The target was the paired amphipathic helix protein Sin3a from Mucorales, or possibly one domain of it. Its site was a largely nonpolar surface formed by several helices, bordered by loops and charged side chains. The binder was a helical miniprotein of 94 residues.

Target sequence: MDITEEHTKVIKQKDALTFLDDVRSEFPDDNNKVYQEFIAIMVDFRTKEIGTKQVLERTMQLFMGHHSLIQNFLQFLPPGHVLQKPKDLHDSTCIEITTPSGDLIIVDSTRGIVE

Starting binder: QQQQEEEERERLEREGQRRLNKFFKRLIARIVSNMSEEQIKAFFIKQFGLDALPNVDPEEIARRLRSAKTAEELEEILDEILEELEEEKRRRRQ

Computed backbone of the complex, before any changes:
Amino acid sequence: MDITEEHTKVIKQKDALTFLDDVRSEFPDDNNKVYQEFIAIMVDFRTKEIGTKQVLERTMQLFMGHHSLIQNFLQFLPPGHVLQKPKDLHDSTCIEITTPSGDLIIVDSTRGIVE
Amino acid sequence: QQQQEEEERERLEREGQRRLNKFFKRLIARIVSNMSEEQIKAFFIKQFGLDALPNVDPEEIARRLRSAKTAEELEEILDEILEELEEEKRRRRQ
Repeated sequence: MDITEEHTKVIKQKDALTFLDDVRSEFPDDNNKVYQEFIAIMVDFRTKEIGTKQVLERTMQLFMGHHSLIQNFLQFLPPGHVLQKPKDLHDSTCIEITTPSGDLIIVDSTRGIVE
Repeated sequence: QQQQEEEERERLEREGQRRLNKFFKRLIARIVSNMSEEQIKAFFIKQFGLDALPNVDPEEIARRLRSAKTAEELEEILDEILEELEEEKRRRRQ
């Protein structure tokens, strides 16, 4: 019997892999630009270039209009990050998140406007 | 009381950093587990800017990651590599 330890599946780690699959599924025609930018954000965080607040701000701007991705990403943060419902359900140009410290983070789709 | 609120903010920030570091490690481990050595080299060169870190050998990074026999071993090797990269980036900023 040689299929023991090497074939033990780590169920918990498929959540992170599932998230990356979700990113690719939400942006299927962009040549992985959003996927690559998300990885770049996380690398900047890991190398101490940005903090948690900046990760959240940049990730929300990157995933603007894709509420399921934002909800799923918040699950990897400490409890208490809550995505606020928009006042107009058909208007998703602004994202609001409350943090467990009570801060309000607001991201507007116009922040990424090129001149 | 205001100082207590500031201390709690800092505590929550550190917890957030720990959670994101754990998430990041699992993300990268899953990404590299599906890559060849050549793909791992290219990934680390691009994503971590290894061209600016001459004391870091991307080929050695790829070999270390491919030598892992279990998911646990892969994550341990990744931890070591990430700490080495973080330290090297700190040194060059000084």

Every structure and binding outcome here was computed, and none was measured. Each trial made substitutions in the best binder so far, called the working design, and was judged against it.

## Trial 1

For G16A with L27I, the prediction was better binding. In the binder's first helix, Ala16 rested against target Thr52 and Pro78, which glycine had only grazed. Binder Ile27 kept leucine's contacts with target Ala16 and Leu20 but lost Phe38. Alanine's added methyl group and preference for helices may explain the gain, though neither change was tested alone. Both were carried forward.

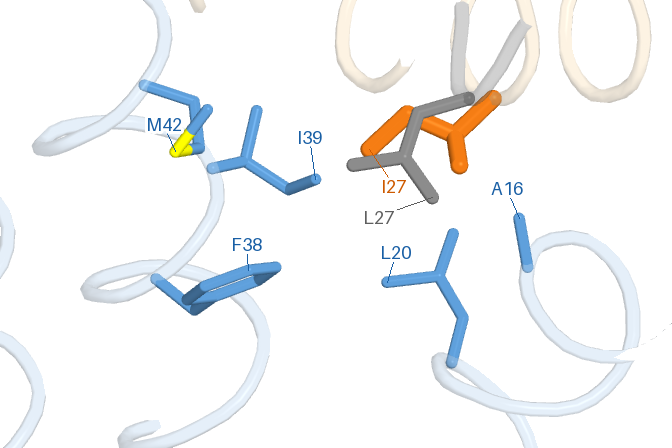
L27I near target Ala16, Leu20 and Phe38, with the old side chain gray, the new one orange and target residues blue. Each close-up shows one of several predicted models, with close polar atoms joined by dashes; the text follows the consensus of the predictions, so the two can differ.

## Trial 2

F24Y with L82K was predicted to hurt binding severely. Binder Tyr24 met the same target residues as phenylalanine, Met42, Val43 and Arg46, but brought a hydroxyl to a mostly nonpolar patch. In the binder's fourth helix, Lys82 put a positive charge beside target Arg46, where leucine had packed. Repulsion was a plausible cause, and the pair was discarded.

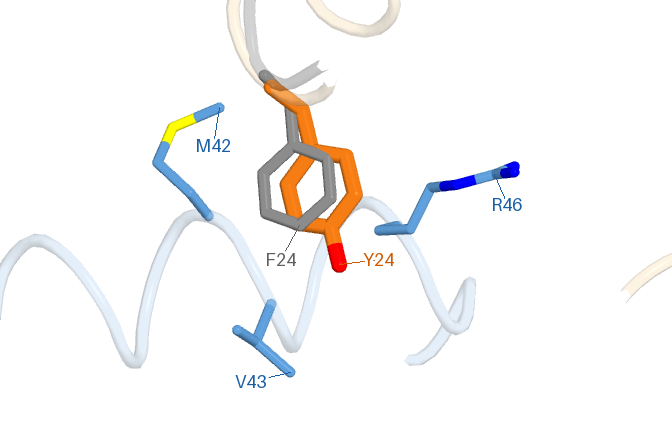
F24Y beside target Met42, Val43 and Arg46.

## Trial 3

The variant with F24L and G49K had higher predicted affinity than the working design. Binder Leu24 still lay against target Met42, Val43 and Arg46, so this patch did not appear to need a ring. Binder loop position 49 made no lasting target contact as glycine or lysine. Elsewhere, binder Asn21 reached target Arg46, and binder Lys46 replaced Gln47 as the hydrogen-bond partner of target Gln36. Both substitutions were kept.

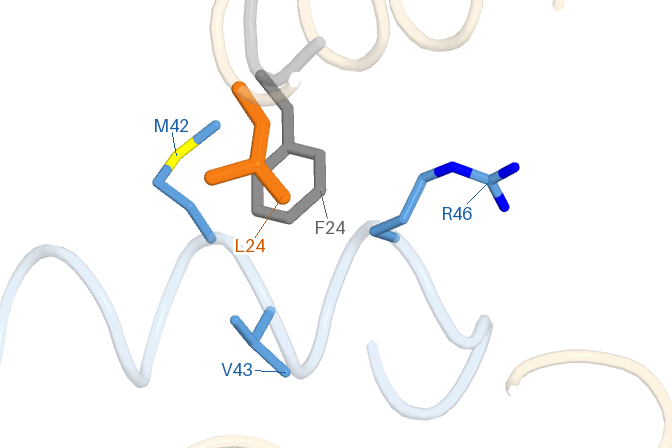
F24L beside target Met42, Val43 and Arg46.

## Trial 4

For R26K with L82K, the computed verdict was much worse binding. Binder Lys26 settled against target Ala16, which arginine had only brushed, while binder Lys82 again stood near the like charge of target Arg46. Two large losses now shared L82K, strengthening the case for repulsion without isolating it. Neither change was retained.

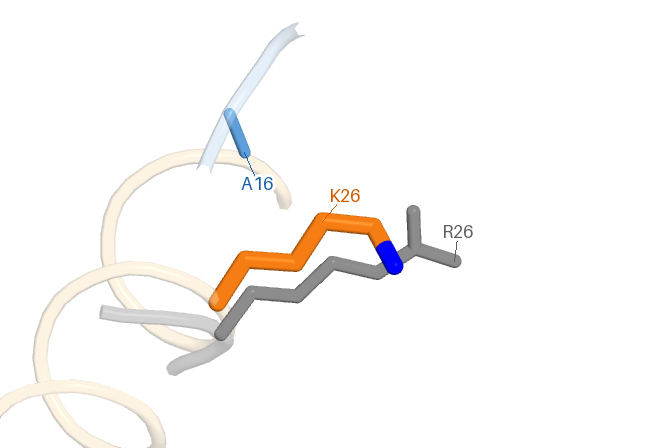
R26K beside target Ala16.

## Trial 5

F23L with R26I was predicted to help binding. Binder Leu23 held on to target Ala16, Met42 and Phe76 but gave up phenylalanine's contacts with Phe19 and Phe38. Binder Ile26 packed against target Gln13, Ala16 and Leu17, where arginine had made little contact. Better nonpolar coverage there may have contributed. Both substitutions entered the working design.

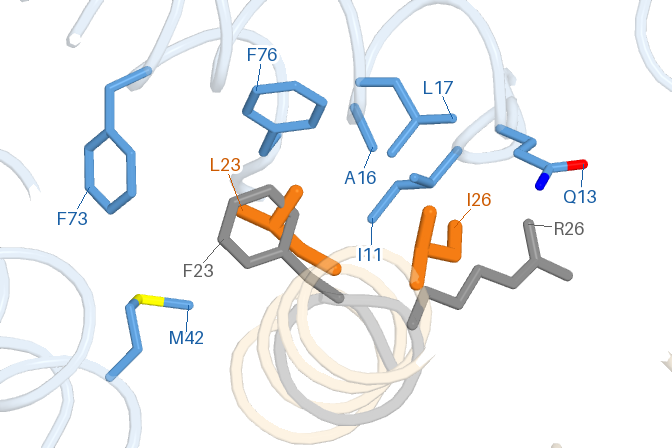
F23L and R26I among target Gln13, Ala16, Leu17, Met42 and Phe76.

## Trial 6

The variant with F48Y and R93F had lower predicted affinity. In the binder's second helix, Tyr48 preserved phenylalanine's contacts with target Val43 and Thr47. Binder Phe93, however, could supply neither arginine's salt bridge to target Glu49 nor its hydrogen bond to the Thr47 backbone. Binder Glu86 also lost its salt bridge to target Arg46. These polar losses probably mattered, and the pair was dropped.

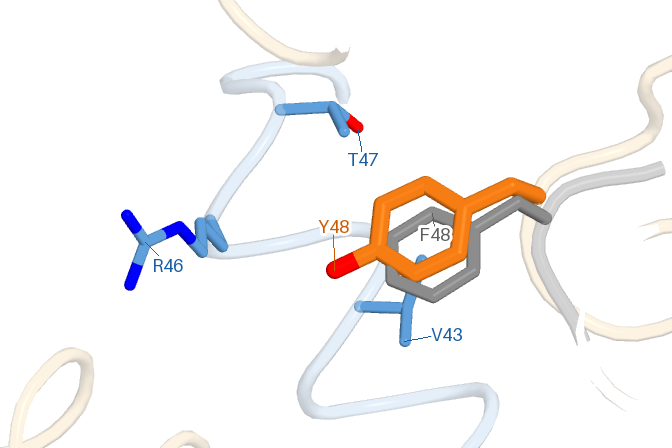
F48Y beside target Val43, Arg46 and Thr47.

## Trial 7

For E15R with L85Q, the prediction was far worse binding. Binder position 15 still lay on target Pro78, and position 85 still only skimmed target Thr47. Binder Asn21, Lys46 and Gln47 lost contacts elsewhere, but the substituted residues' own contacts did not explain so large a decline. The working design stood.

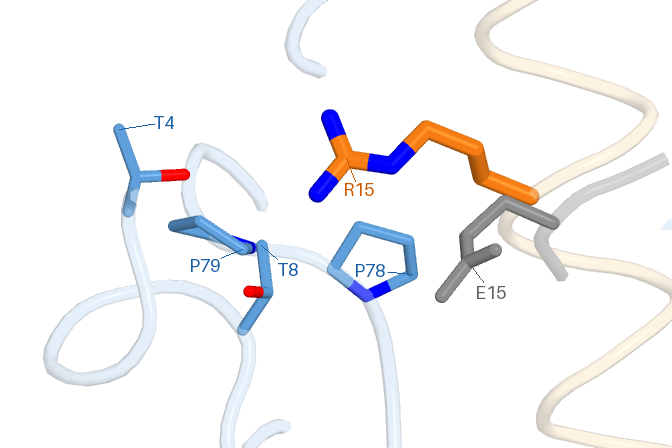
E15R near target Pro78 and Pro79.

## Trial 8

K22L with I26F was predicted to leave binding about the same. Binder Leu22 made fuller contact with target Ile11 than lysine had. Binder Phe26 kept target Gln13 and Ala16 and reached Ile11 and Lys12, but left Leu17. Extra nonpolar surface at this edge brought no evident benefit, and neither change was adopted.

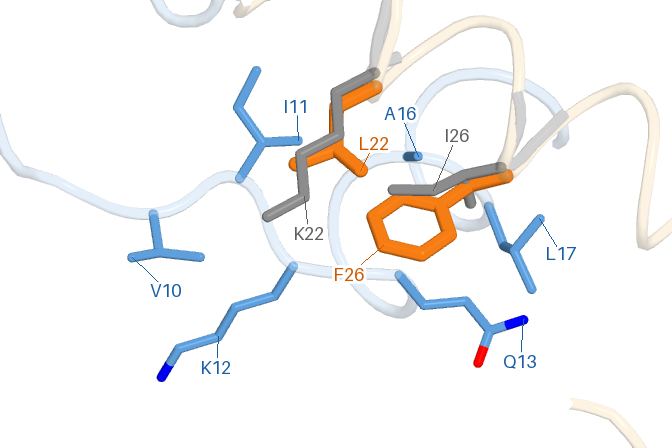
K22L and I26F near target Ile11, Lys12, Gln13, Ala16 and Leu17.

## Trial 9

The variant with L20G and E83S had predicted affinity similar to the working design's. Glycine at binder position 20 gave up most of leucine's contact with target Met42, Phe45, Phe73 and Leu77. Binder Ser83 formed a hydrogen bond to target Arg46, which glutamate had scarcely reached. Either this offset the loss or the leucine mattered less than its contacts suggested. The pair was set aside.

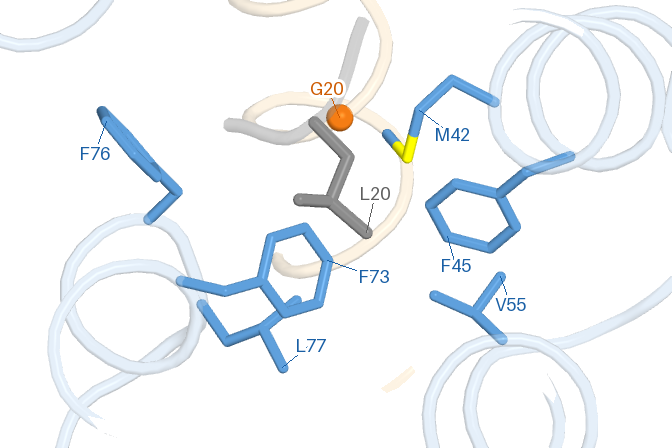
L20G facing target Met42, Phe45, Phe73 and Leu77.

## Trial 10

For K46S with L82Y, the computed verdict was much worse binding. The short Ser46 in the binder's second helix lost lysine's hydrogen bond to target Gln36. Binder Tyr82 leaned on target Arg46, which leucine by now only grazed, while binder Asn21 lost contact with that arginine. The missing bond or the bulky ring could have been responsible, and both changes were rejected.

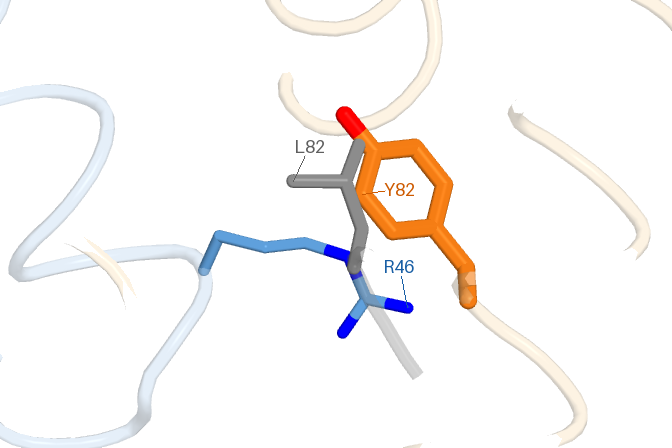
L82Y beside target Arg46.

## Trial 11

E13R with I26K was predicted to hurt binding. Binder Glu13 had hydrogen-bonded to both the side chain and backbone of target Thr52, whereas arginine hardly reached it. Binder Lys26 kept target Ala16 but lost Gln13 and Leu17, consistent with a preference for nonpolar side chains there. Either loss could have counted, and neither substitution was kept.

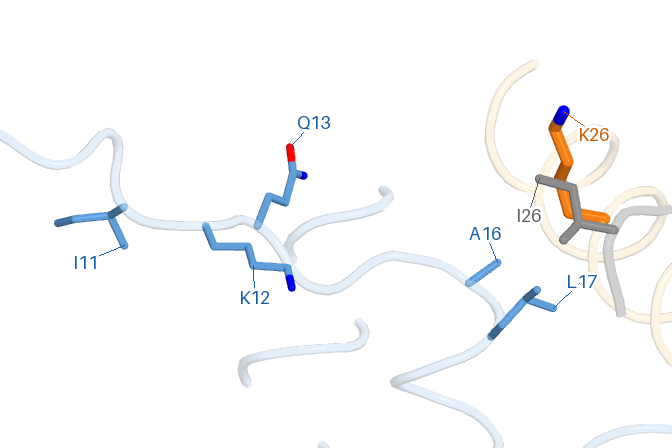
I26K near target Gln13, Ala16 and Leu17.

## Trial 12

The variant with L12K and I27V had lower predicted affinity. Binder Lys12 retained leucine's contact with target Pro100 but lost Ser101, while the smaller Val27 still met target Leu20. Binder Glu13 and Ala16 also lost contacts with target Thr52, suggesting a less snug fit along the first helix. The pair was discarded.

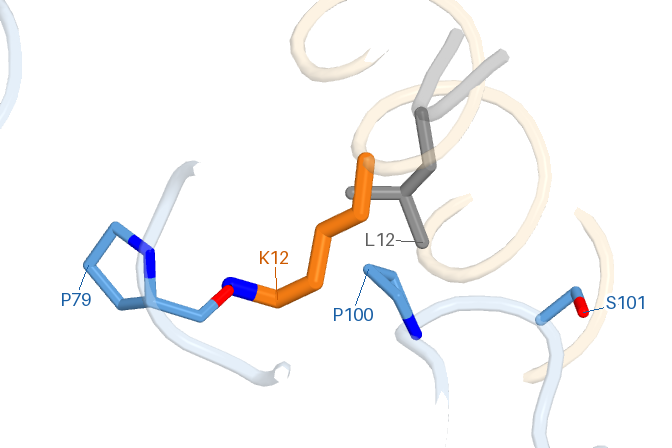
L12K near target Pro100 and Ser101.

## Trial 13

For F48L with E86L, the prediction was far worse binding. Binder Leu48 kept target Val43 but lost Thr47. Binder Leu86 still touched target Thr47 and Lys48 but could not form glutamate's salt bridges to Arg46 and Lys48. A new bridge from binder Glu83 to target Arg46 apparently did not compensate. The working design stood.

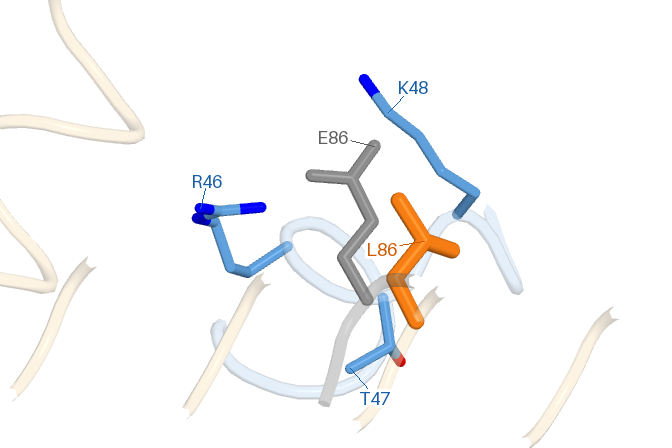
E86L beside target Arg46, Thr47 and Lys48.

## Trial 14

R19M with L20D was predicted to hurt binding severely, and the complex could not be modelled reliably. Binder Arg19 had hydrogen-bonded to the target backbone at Lys9, Gln75 and Phe76, a role methionine cannot fill. Binder Asp20 put a charge where leucine had faced a nonpolar pocket, presumably costlier than the gap glycine had left. Both changes were rejected.

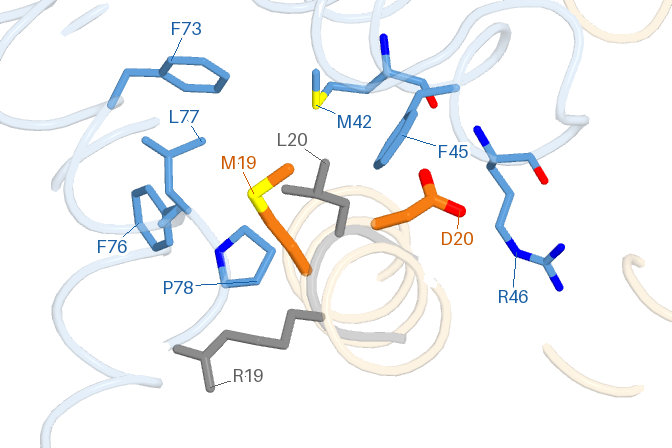
R19M and L20D with target Met42, Phe45, Phe73, Phe76, Leu77 and Pro78.

## Trial 15

The variant with E15Q and K22D had about the same predicted affinity as the working design. Binder Gln15 lay on target Pro78 as glutamate had, and binder Asp22, like lysine, only brushed target Ile11. Neither original charge seemed essential. The pair was not adopted.

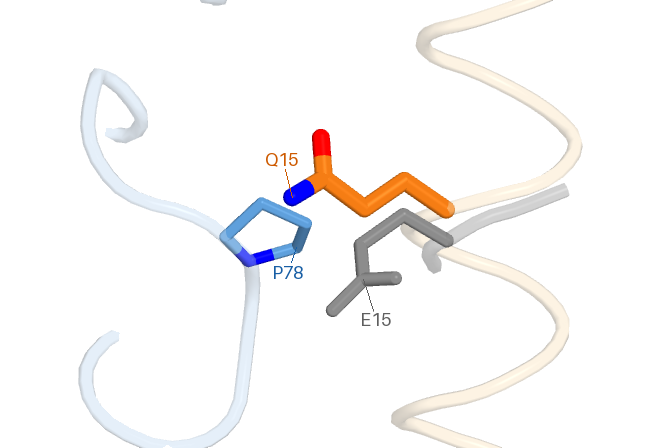
E15Q beside target Pro78.

## Trial 16

For R30W with L82M, the computed verdict was no real difference. Binder Trp30 met target Leu17 just as arginine had. Binder Met82 lay closer against target Arg46 than leucine, suggesting that a flexible, uncharged chain was tolerated there. Neither change was carried forward.

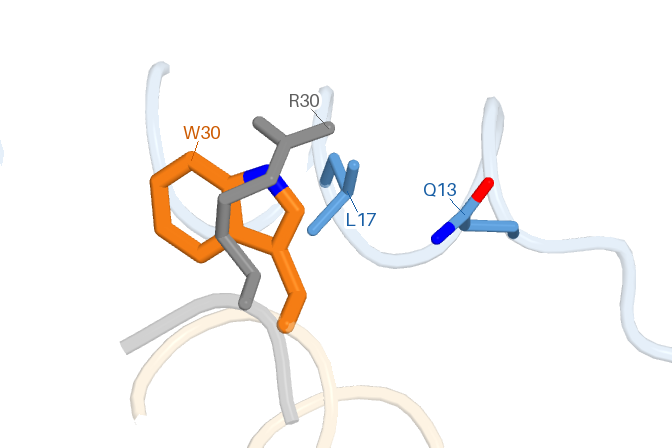
R30W near target Gln13 and Leu17.

## What the target wanted

The best design came from trial 5 and carried G16A, F23L, F24L, R26I, L27I and G49K. It was predicted to bind far better than the start, with a confidently modelled interface.

Final binder: QQQQEEEERERLEREAQRRLNKLLKIIIARIVSNMSEEQIKAFFIKQFKLDALPNVDPEEIARRLRSAKTAEELEEILDEILEELEEEKRRRRQ

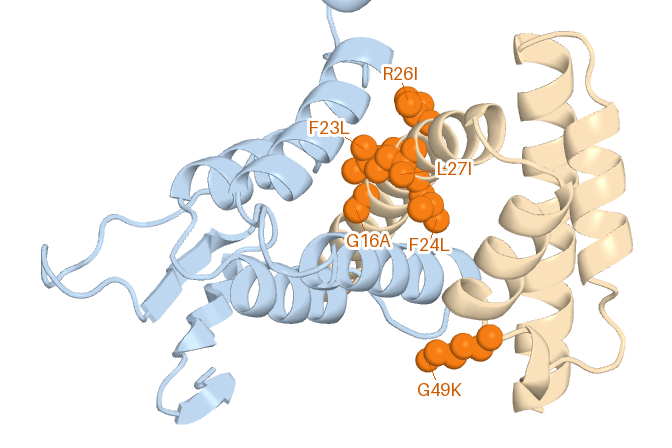
The final complex, with the target pale blue, the binder pale orange and side chains that differ from the start as orange spheres.

Because substitutions came in pairs, preferences at single positions remained inferences. The predictions favored an aliphatic face on the binder's first helix: alanine at 16 against target Thr52 and Pro78, leucines at 23 and 24 around target Met42, and isoleucines at 26 and 27 along target Gln13 to Leu20. Binder Leu12 and Phe48 extended the packing to target Pro100 and to Val43 and Thr47, respectively.

Around this face, the predictions favored keeping polar partners. Binder Glu13, Arg19 and Lys46 supplied hydrogen bonds, Glu86 paired with target Arg46 and Lys48, and Arg93 paired with target Glu49. They argued against removing these partners, putting lysine or tyrosine at binder position 82, or placing charge at 20 or 26. Added nonpolar bulk at binder positions 22 and 30 brought no predicted gain.